# Substitutions in a minibinder against a Nocardiopsis DUF3024 protein

The starting design is an 84-residue helical minibinder that lays its first two helices across β-strands and neighbouring loops of its target, a DUF3024 domain-containing protein from Nocardiopsis.

Target: MTIRQERRHTLHAWPGESEDETELRLLRVRYDDHLIWRATREDMTPGAWCSQRLADAAQFSAATADELRELLEKER

Starting design: MSPKAMVRGILQFLAFVLENGGDFNVDDAFEQAKDKVRDSPVSPRLKRKVLKAIDLVAEELSGKVNKEEVRDLIREVEEELEAE

This is the structural model for those sequences.
Amino acid sequence: MTIRQERRHTLHAWPGESEDETELRLLRVRYDDHLIWRATREDMTPGAWCSQRLADAAQFSAATADELRELLEKER
Amino acid sequence: MSPKAMVRGILQFLAFVLENGGDFNVDDAFEQAKDKVRDSPVSPRLKRKVLKAIDLVAEELSGKVNKEEVRDLIREVEEELEAE
Repeated sequence: MTIRQERRHTLHAWPGESEDETELRLLRVRYDDHLIWRATREDMTPGAWCSQRLADAAQFSAATADELRELLEKER
Repeated sequence: MSPKAMVRGILQFLAFVLENGGDFNVDDAFEQAKDKVRDSPVSPRLKRKVLKAIDLVAEELSGKVNKEEVRDLIREVEEELEAE
């Protein structure tokens, strides 16, 4: 296996984030008064988008990053 | 949000996880909480204790430590936080 072939198998880790990783990072930057994470599904894949507001421990969850963002904007 | 409120919220999250179990991968939230503590202007002593509390909750989820010991540490850290 050549170096180019190994890089092809890992290219999705280069140099950018996956789409979900980018959305998670952006949510964390915008809502830095929350802890934000992804629930793990029973098949060990990432599931719901979850948050806890630090000021009062209120918790939120949604099926997509966009839905969580909408919830958190309404709570601002 | 003040550093004190932020740390209090992290301790409340730890208490929530401790009592409700580590249902499906809270590791992301643990890492996020550690980063917030590391980046905060709270005392080095308080940072060390909060980071230890996060690790201890993770150890309780693995069955290595009992819940009562972890509760006691969280309470101790909360008291130290409020005294700061």

Residues belong to the binder unless labelled as the target's. In helix 1, F13 rests on target L35, W37 and Q52, with Q12 and F16 against target A57 and Q59. In helix 2, A29 meets target W37, while Q32 and K36 lie on target L35 and hydrogen-bond to nearby backbone.

All structures and binding verdicts come from computation, not measurement. Each candidate is built on the incumbent, the best design so far, and its substitutions are kept only if it ranks higher.

## Candidate 1

In silico, M1->V/M6->V/D28->Q should sharply lower affinity. No reliable pose emerges. N-terminal M1 had covered target D33, L54 and A55, whereas M6 in helix 1 and D28 in helix 2 only grazed the target. Valine's shorter reach at position 1 may matter, but the effects are not separated.

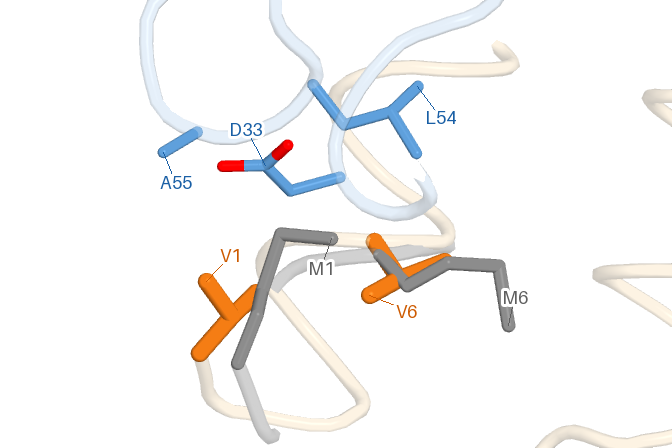
M1->V and M6->V near target D33, L54 and A55, with old side chains gray, new ones orange and target residues blue. The close-ups each come from a single predicted structure, whose polar contacts are dashed; the text follows the consensus of the predictions, so the two can differ.

## Candidate 2

N25->D/D28->E/A29->Y/Q32->R seems, in the model, to hurt binding badly. The binder cannot be placed with confidence. Tyrosine may be too large where A29 met target W37, and arginine replaces Q32's hydrogen bond to target R28 with possible charge repulsion.

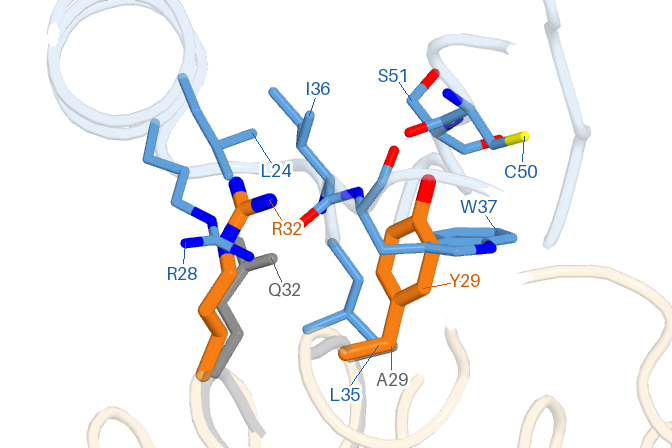
Q32->R and A29->Y, laid onto the earlier pose, near target R28, L35, I36 and W37.

## Candidate 3

Against the incumbent, F13->Q/F16->S is predicted to bind far worse. The pose becomes uncertain. Helix 1 loses the rings that covered target L35, W37, Q52 and Q59, and smaller polar groups probably cannot replace that packing.

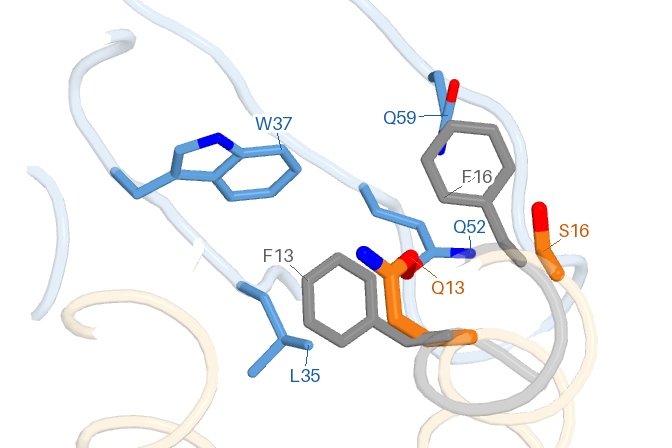
F13->Q and F16->S beside target L35, W37, Q52 and Q59.

## Candidate 4

By calculation, M6->I/D28->L should lower affinity. Like their predecessors, I6 only brushes target L54, and L28 target L24 and R28, while loop residue F24 gains packing on target W37. These contacts do not explain the decline, although removing an acid near target R28 could contribute.

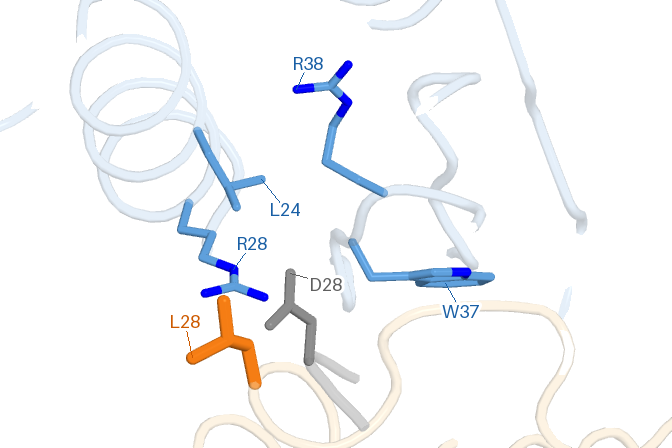
D28->L near target L24, R28, W37 and R38.

## Candidate 5

M1->A/F13->I/A29->S appears to damage predicted binding severely. No dependable complex results. The substitutions shorten the side chain on target L54, remove the ring over target L35 and W37, and put a hydroxyl where A29 met that tryptophan. Any of these could weaken nonpolar packing.

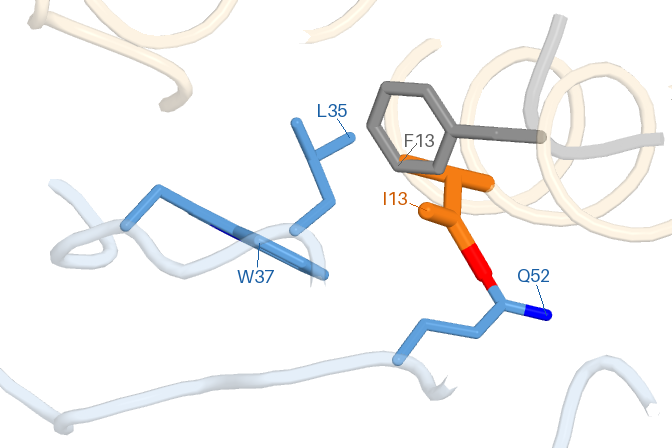
F13->I beside target L35, W37 and Q52.

## Candidate 6

The G9->M/F13->H variant is judged a far poorer binder in the model. Its placement is unresolved. G9 in helix 1 came close enough to hydrogen-bond through its backbone to target Q52, so methionine may crowd that spot. Histidine keeps a ring at position 13, but a smaller, more polar one.

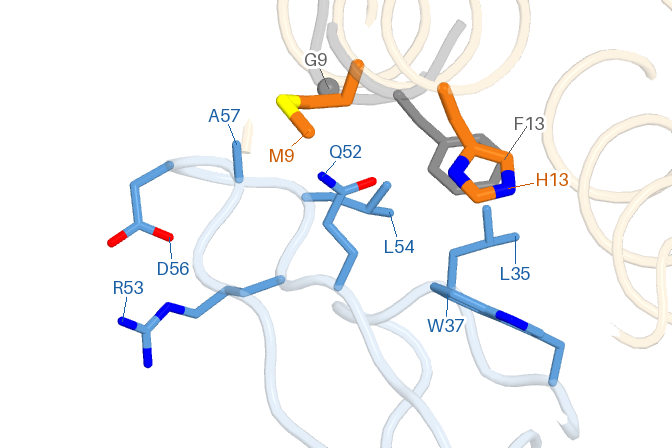
F13->H and G9->M near target L35, W37, Q52 and L54.

## Candidate 7

In silico, V7->I/F16->W/N25->S should raise affinity. W16 keeps the contact with target Q59 using a broader ring. In the loop before helix 2, S25 settles on target T40, which N25 only skimmed. I7 has no lasting target contact, and G9's hydrogen bond to target Q52 disappears. Better packing at 16 or 25 plausibly explains the gain, and all three substitutions enter the incumbent.

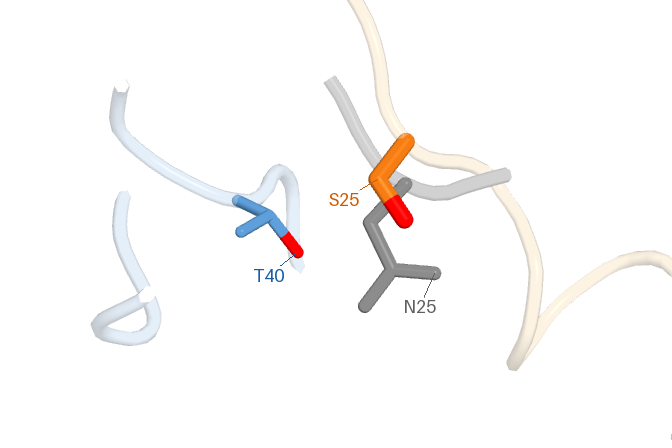
N25->S beside target T40.

## Candidate 8

F13->L/V26->I/A33->I seems to hurt modelled binding greatly. L13 holds target W37 but loses target L35 and Q52. Loop residue I26 now packs on target W37, and I33 in helix 2 on target L35 and L54, yet the binder shifts, pulling W16 off target Q59 and S25 off target T40. The added bulk may displace the binder without making up for the missing ring.

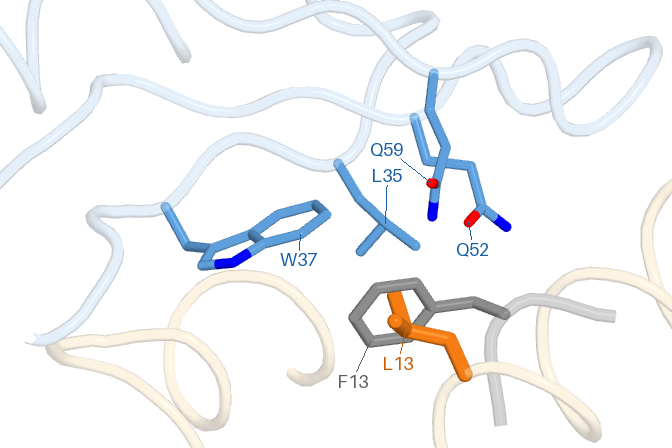
F13->L near target L35, W37, Q52 and Q59.

## Candidate 9

Compared with the incumbent, F13->V/W16->Y has far weaker predicted binding. No trustworthy pose is found. Tyrosine keeps an aromatic group where W16 met target Q59, so suspicion falls more on valine, which is probably too short to span target L35, W37 and Q52.

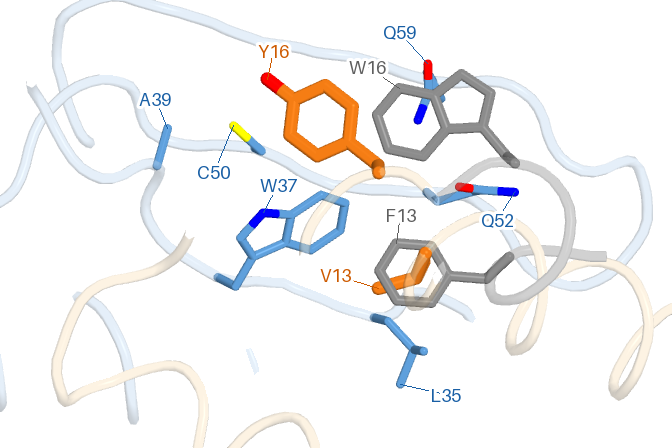
F13->V and W16->Y near target L35, W37, Q52 and Q59.

## Candidate 10

By calculation, A5->T/F24->E/D28->Q/E60->H should raise affinity. Q28 keeps D28's packing on target W37 and adds hydrogen bonds, from its side chain to the backbone of target R38 and from its backbone to target R28. T5 in helix 1 gains packing on target A55. E24 lightly touches target T40, replacing a ring that no longer had a steady partner, and H60 in helix 3 makes no regular contact.

All four are carried forward. The longer amide at 28 is a plausible contributor, though candidate 1 shows that it is no guarantee of a gain.

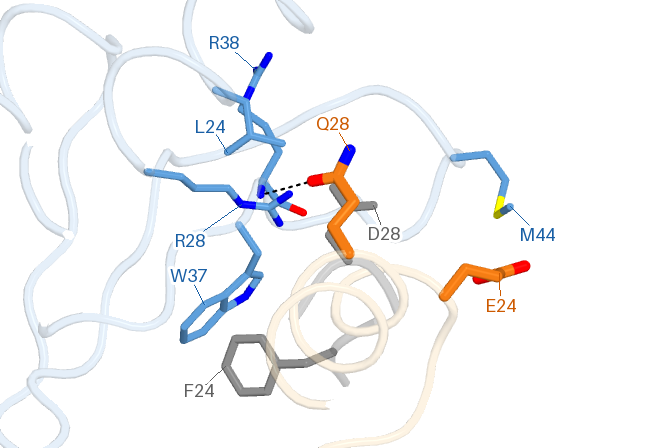
D28->Q and F24->E near target L24, R28, W37 and R38.

## Candidate 11

E24->D/S25->D/K36->E seems to hurt predicted binding. The pose shifts, and the two loop aspartates form salt bridges with target R4 and R8. E36, however, loses the lysine's hydrogen bond to the backbone of target D32 and its packing on target L35, and Q28's hydrogen bonds also go. The new ion pairs apparently do not repay these losses.

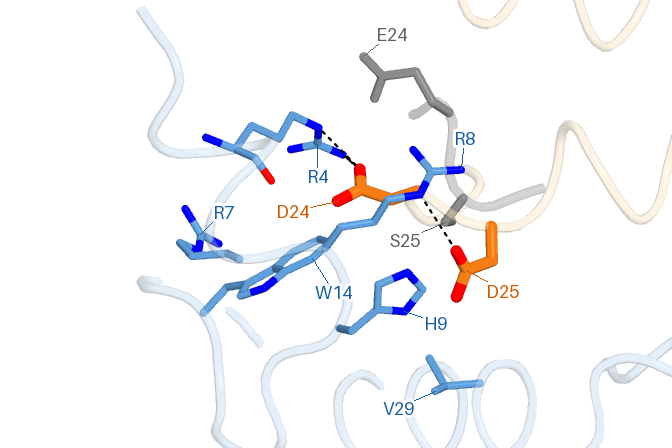
E24->D and S25->D, with the old binder laid onto the new pose, near target R4, R7 and R8.

## Candidate 12

The A29->G/D35->E variant is predicted to bind better than the incumbent. G29 only grazes target L35 and W37, and E35 in helix 2 has no steady partner. Elsewhere, A33 packs on target L35 and G9 regains its bond to target Q52, while Q32 loses its bond to the backbone of target H34.

Removing the methyl may let the helices seat more closely, although glutamate's greater helix propensity could also help. Both substitutions are kept.

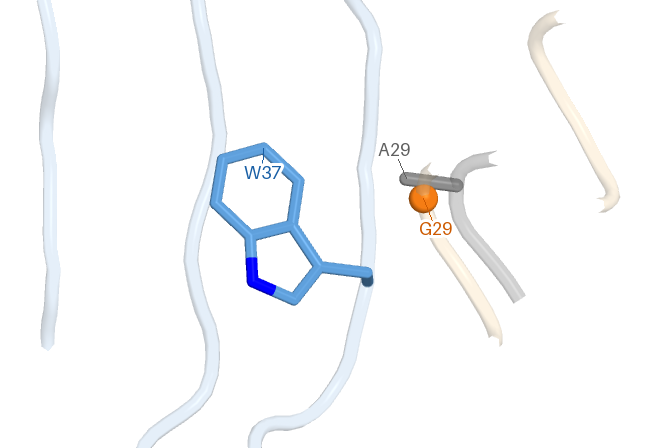
A29->G beside target W37.

## Candidate 13

In silico, I10->L/Q12->G/E24->L/K36->Q should greatly lower affinity. The binder adopts a different pose. G12 loses target A57, and L24 leaves target A39, T40 and R41, where E24 had come to rest. Q36 bonds to the backbone of target L54 instead of target D32, while position 10 remains marginal. Several supports vanish together, so no single cause stands out.

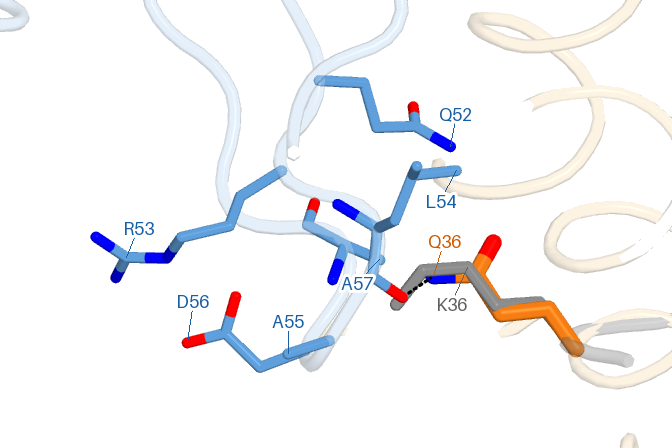
K36->Q, with the old binder laid onto the new pose, near target Q52, L54 and A55.

## Candidate 14

D23->G/E59->L/S62->K seems not to matter for modelled binding. Loop residue D23 lay against the like-charged target E42. Glycine removes both the repulsion and most of the packing, which may cancel out. The two helix 3 positions have no steady target contact before or after.

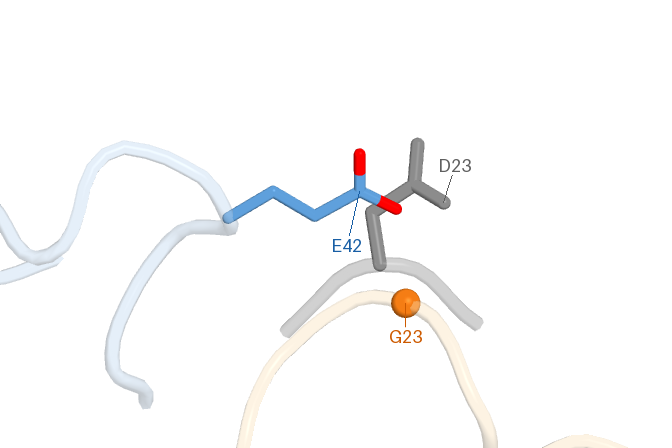
D23->G beside target E42.

## Candidate 15

Set against the incumbent, Q12->Y/Q28->R is computed to bind worse. Y12 packs on target A57 as glutamine did. The new arginine keeps the backbone bond to target R28 but brings a like charge close to it, and loses both the packing on target W37 and the bond to target R38. S25 also loses a backbone bond to target T40. Position 28 is the likelier cause.

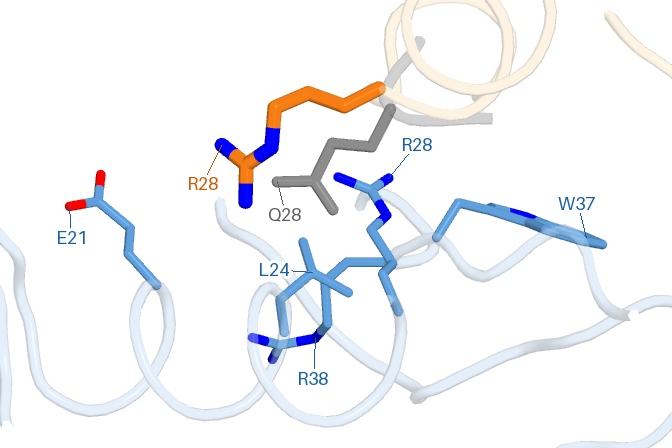
Q28->R near target R28, W37 and R38.

## Candidate 16

By calculation, Q12->A/N20->D/D23->G should leave affinity about the same. A12 retains only faint contact with target A57, while W16 gains packing on target W37, perhaps in compensation. G23 again eases away from target E42, and position 20 in helix 1 has no steady partner.

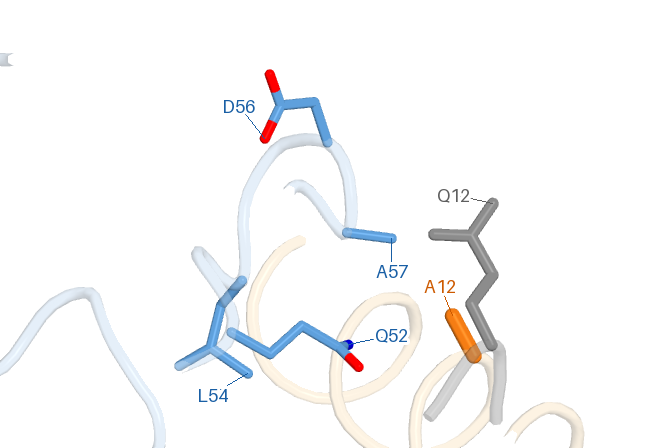
Q12->A near target Q52, L54, D56 and A57.

## Candidate 17

M1->W/F13->Y/E24->Q/E31->Q appears to hurt predicted binding severely. No credible pose remains. Tyrosine adds a hydroxyl to the ring over target L35 and W37, and tryptophan adds bulk by target D33 and L54. The amides remove the charge of E24, near target R41, and of helix 2 residue E31, which formed a salt bridge with target R28. Their shares of the loss are unknown.

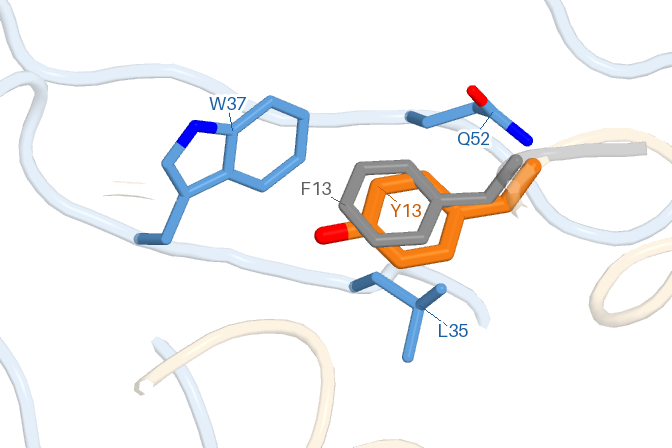
F13->Y beside target L35, W37 and Q52.

## Candidate 18

The D23->G/F30->L/R45->E/L61->G variant is judged about equivalent in predicted binding. G23 merely skims target T40 and E42. Position 30 in helix 2 and positions 45 and 61 in helix 3 make no lasting target contact, which fits the outcome but says little about folding stability.

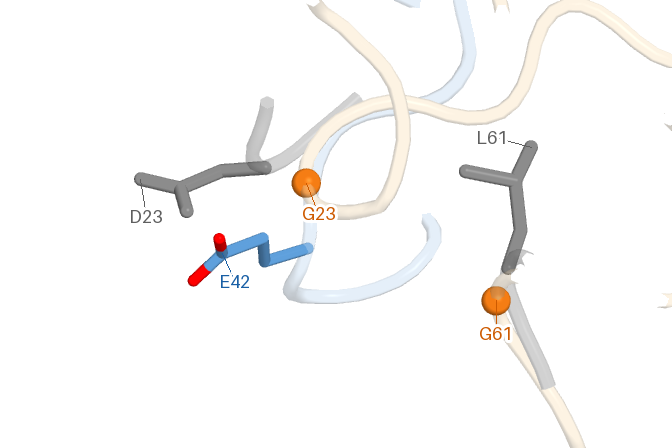
D23->G and L61->G, with target E42.

## Candidate 19

In silico, Q12->R/D23->G/S40->A/D72->A should not appreciably alter affinity. R12 keeps the packing on target A57 and adds a hydrogen bond to the backbone of target A55, but G9's bond to target Q52 is lost, possibly an even exchange. G23 again loosens contact with target E42, and positions 40 and 72 remain without steady partners.

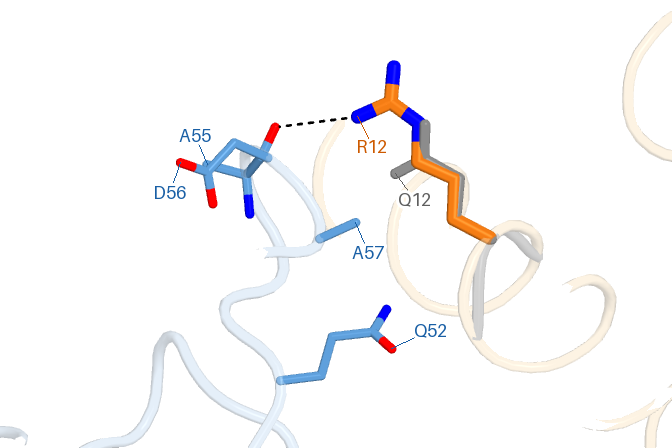
Q12->R, with the old binder laid onto the new pose, near target Q52, A55, D56 and A57.

## The resulting design and the target's preferences

The best design is candidate 12, which has a confidently modelled interface and is predicted to bind far better than the start. It carries A5->T/V7->I/F16->W/F24->E/N25->S/D28->Q/A29->G/D35->E/E60->H.

Final design: MSPKTMIRGILQFLAWVLENGGDESVDQGFEQAKEKVRDSPVSPRLKRKVLKAIDLVAEHLSGKVNKEEVRDLIREVEEELEAE

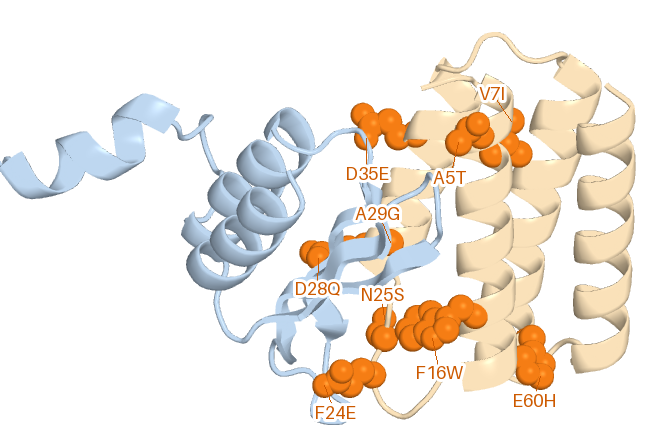
The whole final complex, with the target pale blue, the binder pale orange and side chains that differ from the start as orange spheres.

The predictions favor phenylalanine at position 13, spanning target L35, W37 and Q52. Every candidate replacing it fares far worse, even with tyrosine, although each carries other substitutions too. Around it they favor tryptophan at 16 against target Q59, methionine at 1 on target L54, and small residues at 9, 29 and 33, where the helices approach the target closely.

Polar groups appear to secure the edges. The favored arrangement has Q28, Q32 and K36 hydrogen-bonding to target backbone, E31 pairing with target R28, and E24 and S25 lying along target T40. Position 12 accepts alanine or arginine, and position 23 glycine, with little predicted change.

The predictions argue against positive charge near target R28, bulk at the close-approach positions, and new contacts that come at the price of shifting the binder from its seat on target L35 and W37.